User: The target is a DUF4254 domain-containing protein from Streptomyces, possibly just one domain: MTDSLREPGPSETDVSRLRTLLGAALEKAERQWSGIPGRDQHELFNTIEKLFDQNREQWKLEDVSHDPSTSLAELAHAKRMIDRSNAVRTGLINRIDHLSHHLEQRLTDTGTPPSVHLSETVGELTDRICILLLKEQYATDHAAREFANRKSRHLARSLELTLMAMAQGRAVLPPRGVLKIYSQVEDHQA
The starting minibinder is: MTKEEKRKKIREEFQDLVKEYGPDAAFQLVAHDYVKAGTLTKEDLKFLKEEFEKQKKAEELENQ

The predicted pose of the binder on its target:
Amino acid sequence: MTDSLREPGPSETDVSRLRTLLGAALEKAERQWSGIPGRDQHELFNTIEKLFDQNREQWKLEDVSHDPSTSLAELAHAKRMIDRSNAVRTGLINRIDHLSHHLEQRLTDTGTPPSVHLSETVGELTDRICILLLKEQYATDHAAREFANRKSRHLARSLELTLMAMAQGRAVLPPRGVLKIYSQVEDHQA
Amino acid sequence: MTKEEKRKKIREEFQDLVKEYGPDAAFQLVAHDYVKAGTLTKEDLKFLKEEFEKQKKAEELENQ
């Protein structure tokens, strides 16, 4: 930290767009979440912002890896950093899922059996929205930006419905991904 | 390297990454780096999991 400045996180404009889209989804579910302390919601948003920051940094690494002028050494470094970035994103996705599940448990049980089978977790949806917001910001083709905009709004609606179903005790979420790391550790018993 | 020396190294690396990324990402990253190097045993993973849970519990107590 003292020897170099990290590139700042997303600009305030980028963060404002993220907060607007995801905040709207949370506000529409807020009636169902009204008993949850504000600090827990704050931590969820902080983790989401960190996930967005990580996706933005990975976007830059992906650009380097696809640049034809990149040396072999630069390419190898970028690929190592992308692998590490994927691990960081996995951790942040898992934390979002942990926080949202914790918030669900703090809500009063409805007594109604879960009835909505959902294909994606809160963290998975969030990660996809982050990627689409970056594509909307950085894609050079207008049609690609418009598609990313439409898709991110669609996924934000999906997130809203997921959060509402969770708050109502109706959600059946998919299993969280098993870490491939556990498989690899079993193979590397030393 | 002894088991104790390795555990100390894992703990230090985990704590350094917690400062930058928080505990969940730090856990994934330390595990990733040791798997990539081919040096993560089941015992090392168990130790890292214990450190992760300690860190999460400590953070919960600070937030109360």
């Amino acid at each position: 930290m003292t020897d170099s400045l990290r590139e700042p996180g997303p600009s305030e404009t980028d963060v404002s767009r993220l907060r607007t889209l995801l905040g709207a989804a949370l506000e529409k579910a807020e009636r169902q979440w009204s008993g949850i302390p504000g600090r827990d919601q704050h931590e969820l948003f902080n983790t989401i912002e960190k996930l967005f920051d990580q996706n933005r940094e990975q976007w830059k690494l992906e650009d380097v890896s696809h640049d034809p002028s990149t040396s072999l050494a630069e390419l190898a470094h970028a690929k190592r950093m992308i692998d590490r970035s994927n691990a960081v994103r996995t951790g942040l996705i898992n934390r979002i899922d942990h926080l949202s599940h914790h918030l669900e448990q703090r809500l009063t049980d409805t007594g109604t059996p879960p009835s909505v089978h959902l294909s994606e977790t809160v963290g998975e949806l969030t990660d996809r929205i982050c990627i689409l917001l970056l594509k909307e910001q950085y894609a050079t083709d207008h049609a690609a930006r418009e598609f990313a905009n439409r898709k991110s709004r669609h996924l934000a609606r999906s997130l809203e419905l997921t959060l509402m179903a969770m708050a109502q005790g109706r959600a059946v979420l998919p299993p969280r991904g098993v870490l491939k790391i556990y498989s690899q550790v079993e193979d590397h018993q030393a | 390297m002894t088991k104790e020396e390795k555990r100390k190294k894992i703990r230090e690396e985990f704590q350094d990454l917690v400062k930058e990324y928080g505990p969940d990402a730090a856990f994934q990253l330390v595990a990733h780096d040791y798997v990539k190097a081919g040096t993560l045993t089941k015992e090392d993973l168990k130790f890292l999991k214990e450190e992760f849970e300690k860190q999460k519990k400590a953070e919960e107590l600070e937030n109360q």
How does it sit?

Expert: Binder helix 2 lies along the target helix running from Asp83 to Arg95, with salt bridges at both ends. Binder helix 3 reaches the target's Tyr182 and Val185. All structures and binding effects here are computed rather than measured, however plausible they sound.

User: Does swapping Asp24 to Arg, Leu29 to Thr and Leu45 to Met weaken or strengthen binding?

Expert: It greatly weakens predicted binding, leaving no reliable pose. Arginine would replace a salt bridge to target Arg95 with repulsion, while threonine offers target Arg84 and Val88 less nonpolar surface. Position 45's contact with target Val185 may also suffer, so the blame can't be assigned.

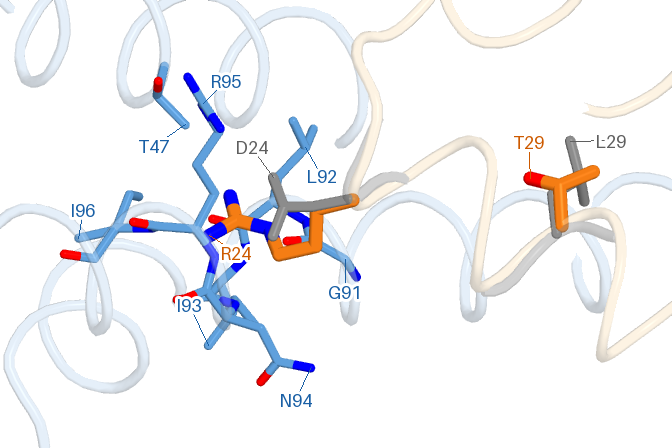
Asp24 to Arg and Leu29 to Thr, overlaid on the earlier pose near target Gly91 and Arg95, with old side chains gray, new ones orange and target residues blue. Each close-up shows one of several predicted models, with close polar atoms joined by dashes; some don't hold up in repeat predictions, and the text doesn't count them.

User: Estimate whether Ala25 to Val with Gln28 to Phe improves, impairs or maintains binding.

Expert: It likely impairs it badly, and the placement becomes uncertain. Ala25 nestles against target Val88 and Leu92, and Gln28 against Ala87 and Thr90. Larger side chains may crowd these closely packed helices.

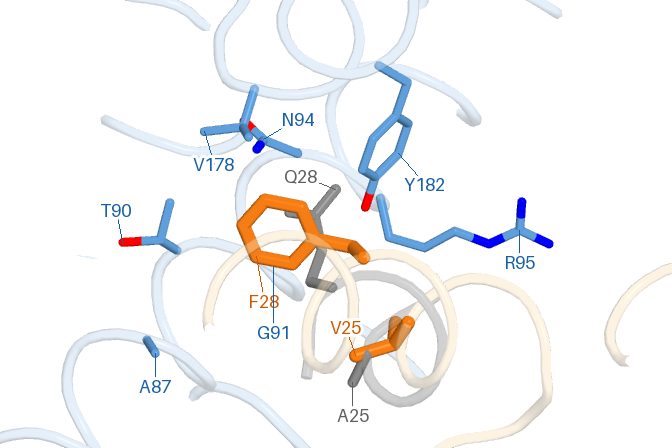
Gln28 to Phe and Ala25 to Val near target Ala87, Thr90 and Gly91.

User: Is the mutant with Leu29 to Asn, Leu40 to Tyr and Glu59 to Ala a poorer binder than the working design?

Expert: Yes, far poorer in prediction, with no dependable pose. The original leucines cover target Val88 and Val185, and Glu59 pairs with target Arg95. Added polarity, added bulk or lost charge could each be responsible.

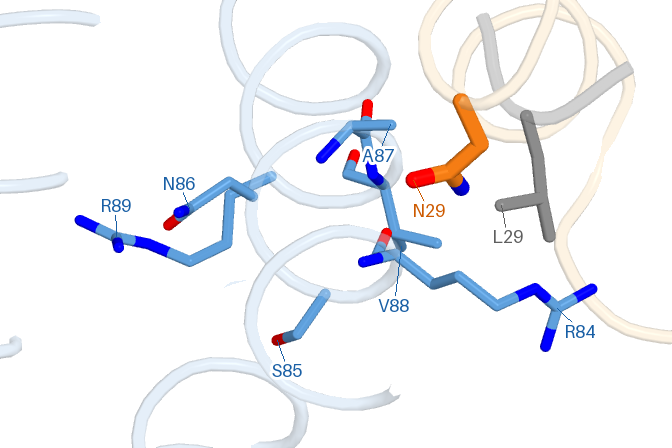
Leu29 to Asn, overlaid on the earlier pose near target Arg84 and Val88.

User: Do Asp24 to Leu, Gln28 to Phe and His32 to Leu weaken or strengthen binding?

Expert: They sharply weaken modelled binding, and no clear pose emerges. Leucine cannot keep the salt bridge to target Arg95, and it may suit charged Asp83 and Arg84 less than His32 does. Phe28 again comes with other swaps, so its role stays uncertain.

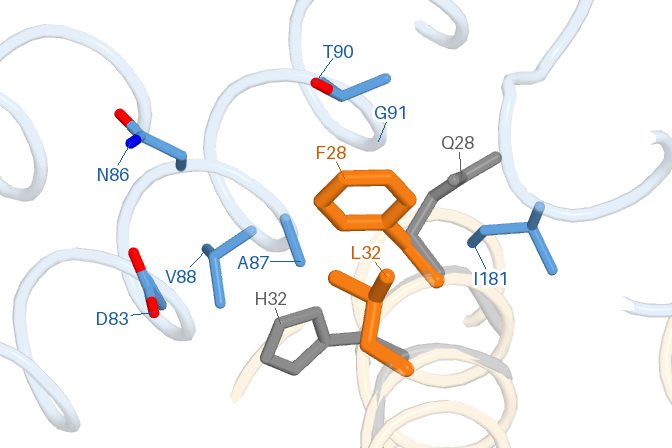
Gln28 to Phe and His32 to Leu, overlaid on the earlier pose near target Asp83, Ala87 and Thr90.

User: What would you estimate for Leu17 to Gly?

Expert: It likely improves binding, and this mutant becomes the working design. Neither residue at this helix 1 position touches the target consistently, so contacts don't explain the gain. The binder's helices may settle differently.

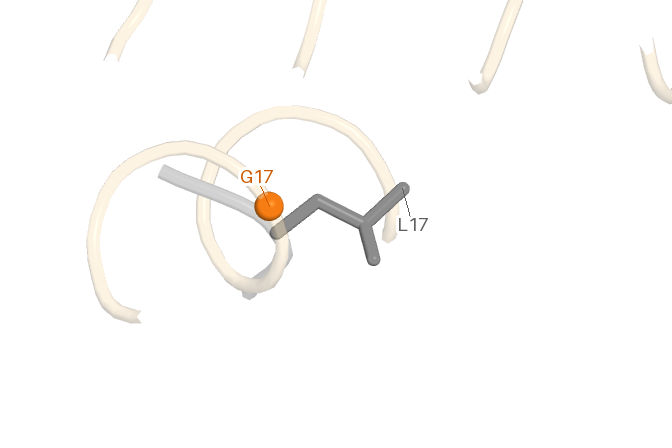
Leu17 to Gly, with no target residue close enough to draw.

User: Do Tyr21 to Leu, Ala25 to Val and Gly38 to Ile make a poorer binder?

Expert: Yes, a much poorer one by prediction, without a trustworthy pose. Tyr21 and Ala25 both rest on target Val88, and valine may again be too bulky. Gly38 makes no lasting target contact, but its loop may need glycine's flexibility.

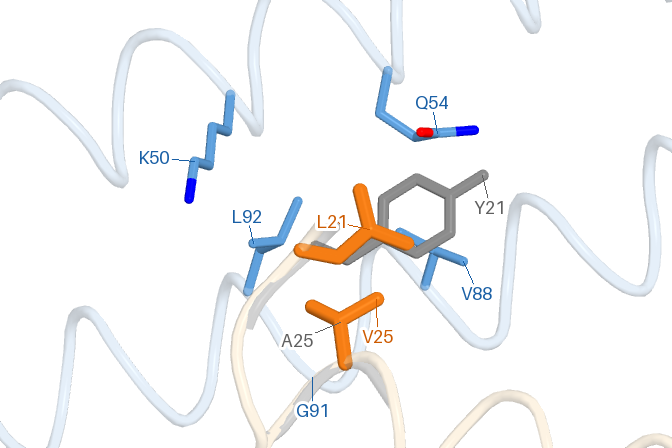
Ala25 to Val and Tyr21 to Leu, overlaid on the earlier pose near target Val88 and Leu92.

User: Does Gln28 to Leu weaken or strengthen binding?

Expert: It greatly weakens predicted binding, and the model finds no convincing placement. Gln28 lies against target Ala87, Thr90 and Gly91. Branched leucine may fit poorly there with its present neighbours.

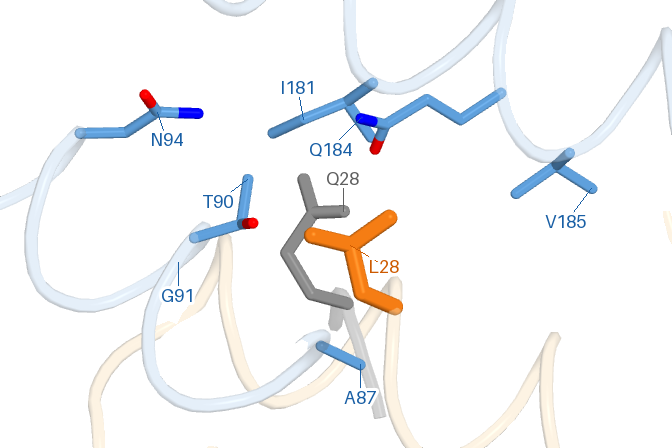
Gln28 to Leu near target Ala87, Thr90 and Gly91.

User: Estimate the effect of Phe27 to Pro, Asp33 to Glu and Lys49 to Met.

Expert: They likely impair binding severely. Position 27 loses target Tyr182, and proline probably distorts helix 2. Glu33 drops the salt bridge to target Arg84, and Met49 only grazes Tyr182, where lysine packed. New links, including binder Lys42 to target Asp187, don't compensate.

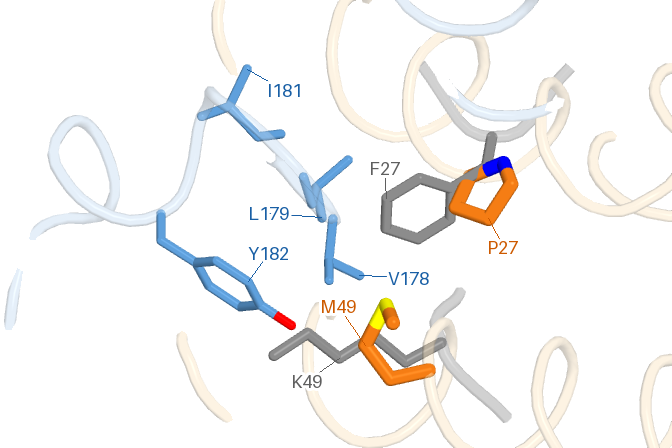
Lys49 to Met and Phe27 to Pro near target Leu179 and Tyr182.

User: Is the Leu45 to Phe mutant poorer than the working design?

Expert: Yes, it is expected to bind less well. Both side chains pack against target Tyr182 and Val185, so the contacts offer no clear explanation. The rigid ring may simply fit less comfortably.

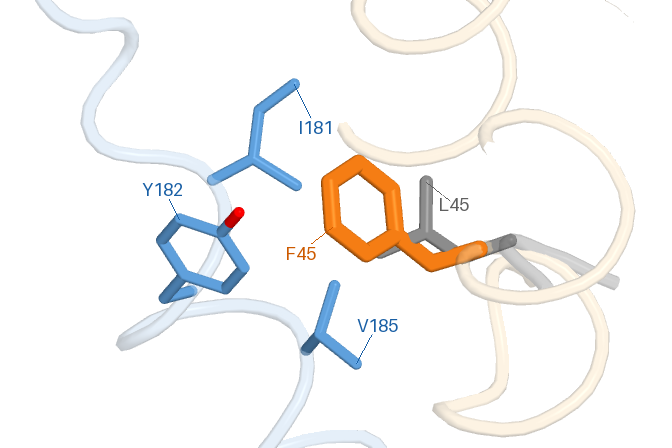
Leu45 to Phe near target Tyr182 and Val185.

User: Does Asp24 to Glu with Gln28 to Leu weaken or strengthen binding?

Expert: It strengthens predicted binding, and both swaps join the working design. The pose shifts. The longer Glu24 keeps the salt bridge to target Arg95 and also reaches Asn94 and Ile181. Leu28 retains target Ala87 and Thr90 and trades Gly91 for hydrophobic Ile181. Since Leu28 alone fares badly, Glu24 appears to allow an arrangement that accommodates it.

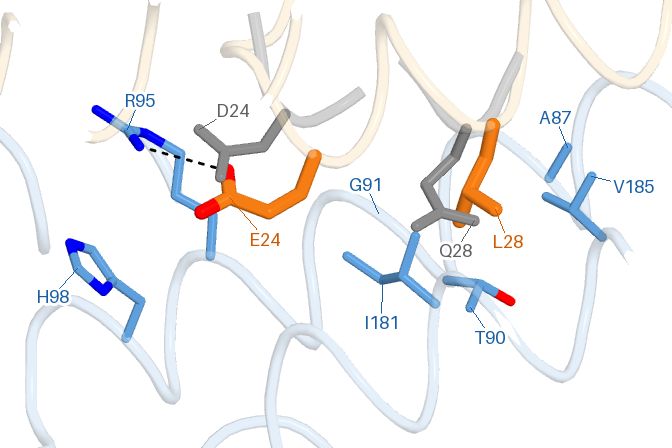
Gln28 to Leu and Asp24 to Glu near target Ala87, Arg95 and Ile181.

User: What's your estimate for His32 to Thr, Val35 to Ile and Lys36 to Gln?

Expert: They likely improve binding, and all are carried forward. The smaller Thr32 keeps target Arg84 but leaves Asp83 and Ala87. Ile35 touches target His188, as valine did. Gln36 exchanges a salt bridge to target Asp83 for packing on Arg80 and a hydrogen bond to its backbone. A neutral amide may suit that mixed-charge patch, though no swap can be credited individually.

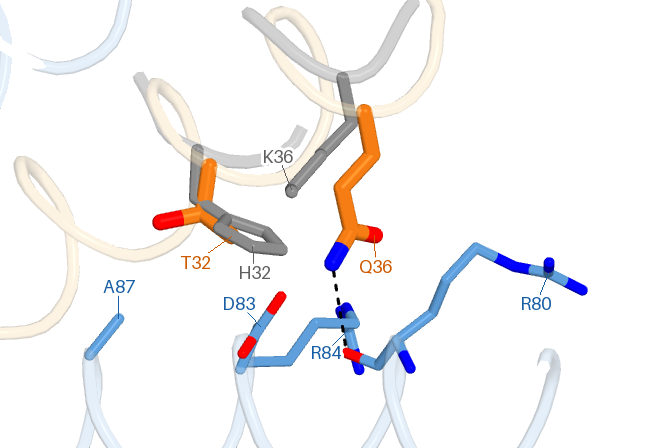
His32 to Thr and Lys36 to Gln near target Arg80, Asp83 and Arg84.

User: Do Gln36 to Ser and Phe52 to Ile give a poorer binder?

Expert: Yes, a poorer one in the model. Serine seems too short to reach target Arg80, while isoleucine keeps target Tyr182 but loses Val178. Either loss could matter.

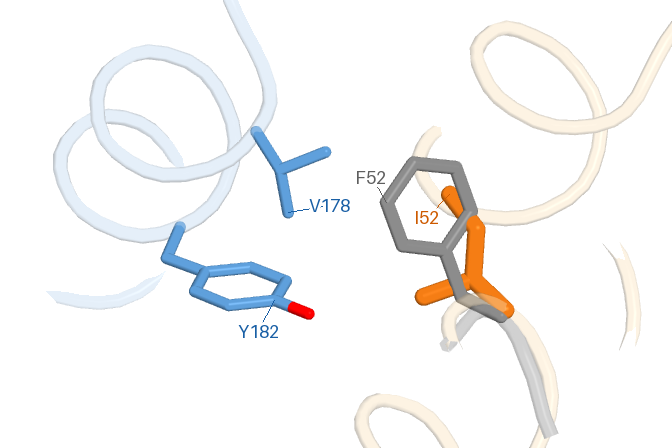
Phe52 to Ile near target Val178 and Tyr182.

User: Do Glu24 to Asp, Thr41 to Tyr and Glu53 to Ala weaken or strengthen binding?

Expert: They weaken computed binding considerably. Asp24 gains a hydrogen bond to target Asn94 but loses Arg95, and Ala53 cannot hydrogen-bond to target Tyr182. Position 41 only brushes target Gln189 either way. The result fits Leu28 depending on Glu24, without isolating that effect.

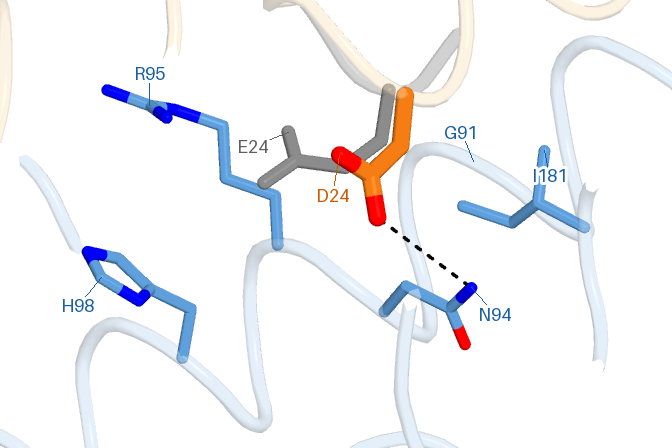
Glu24 to Asp near target Asn94, Arg95 and Ile181.

User: Estimate whether Lys49 to Arg improves, impairs or maintains binding.

Expert: It likely impairs it greatly, leaving the pose unresolved. Lys49 lies along target Tyr182 and forms a salt bridge with Glu186. Arginine keeps the charge, so its broader tip may be the problem.

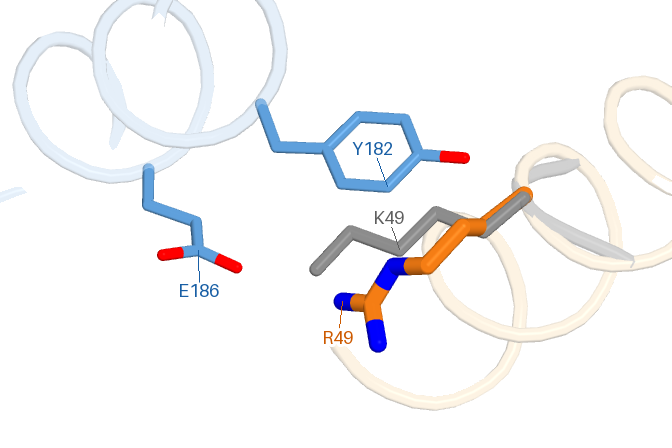
Lys49 to Arg, overlaid on the earlier pose near target Tyr182 and Glu186.

User: Is the Lys49 to Pro mutant poorer than the working design?

Expert: Yes, it is predicted to be far poorer, again with no reliable pose. Proline lacks lysine's reach along target Tyr182 and its charge for Glu186, and it probably disrupts helix 3.

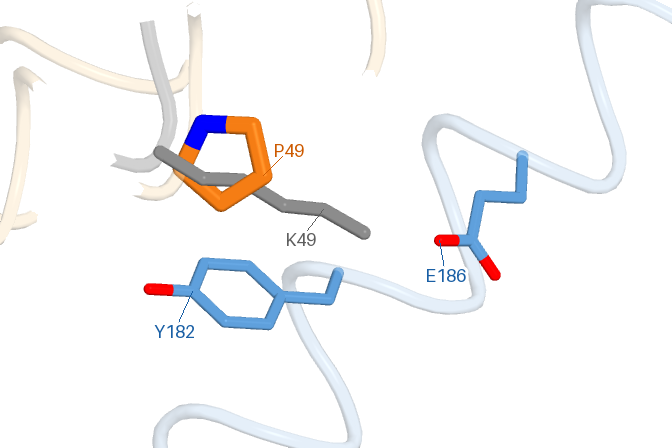
Lys49 to Pro, overlaid on the earlier pose near target Tyr182 and Glu186.

User: Which design comes out best overall?

Expert: The one combining Leu17 to Gly, Asp24 to Glu, Gln28 to Leu, His32 to Thr, Val35 to Ile and Lys36 to Gln. Its interface is confidently modelled, and its predicted binding is far better than the starting design's.

Its sequence is: MTKEEKRKKIREEFQDGVKEYGPEAAFLLVATDYIQAGTLTKEDLKFLKEEFEKQKKAEELENQ

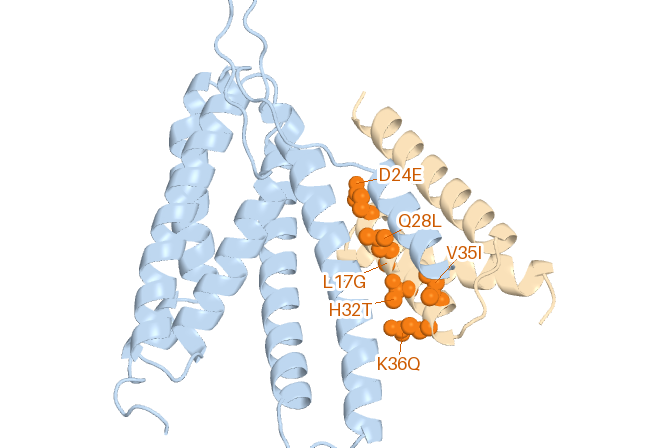
The final complex, with the target pale blue, the binder pale orange and side chains that differ from the start as orange spheres.

User: So what does this target want from a binder?

Expert: The predictions favor a closely fitted helix 2. Binder Glu24 pairs with target Arg95, and Leu28, when accompanied by Glu24, packs on Ala87, Thr90 and Ile181. Small Ala25 and nonpolar Leu29 cover target Val88, while Asp33 and Gln36 supply polar links to Arg84 and Arg80.

Around target Tyr182 and Val185, they favor aromatic Phe27 and Phe52, leucine at 45, a hydrogen-bonding Glu53 and specifically lysine at 49, which reaches target Glu186. Away from the interface, Gly17 helps for unclear reasons.

They disfavor Leu28 alongside Asp24, phenylalanine at 45, arginine at 49 and proline within the contacting helices. Removing the negative charge at 24, enlarging 25, making 29 polar or shortening 36 also looks risky, although those swaps appear only in combinations.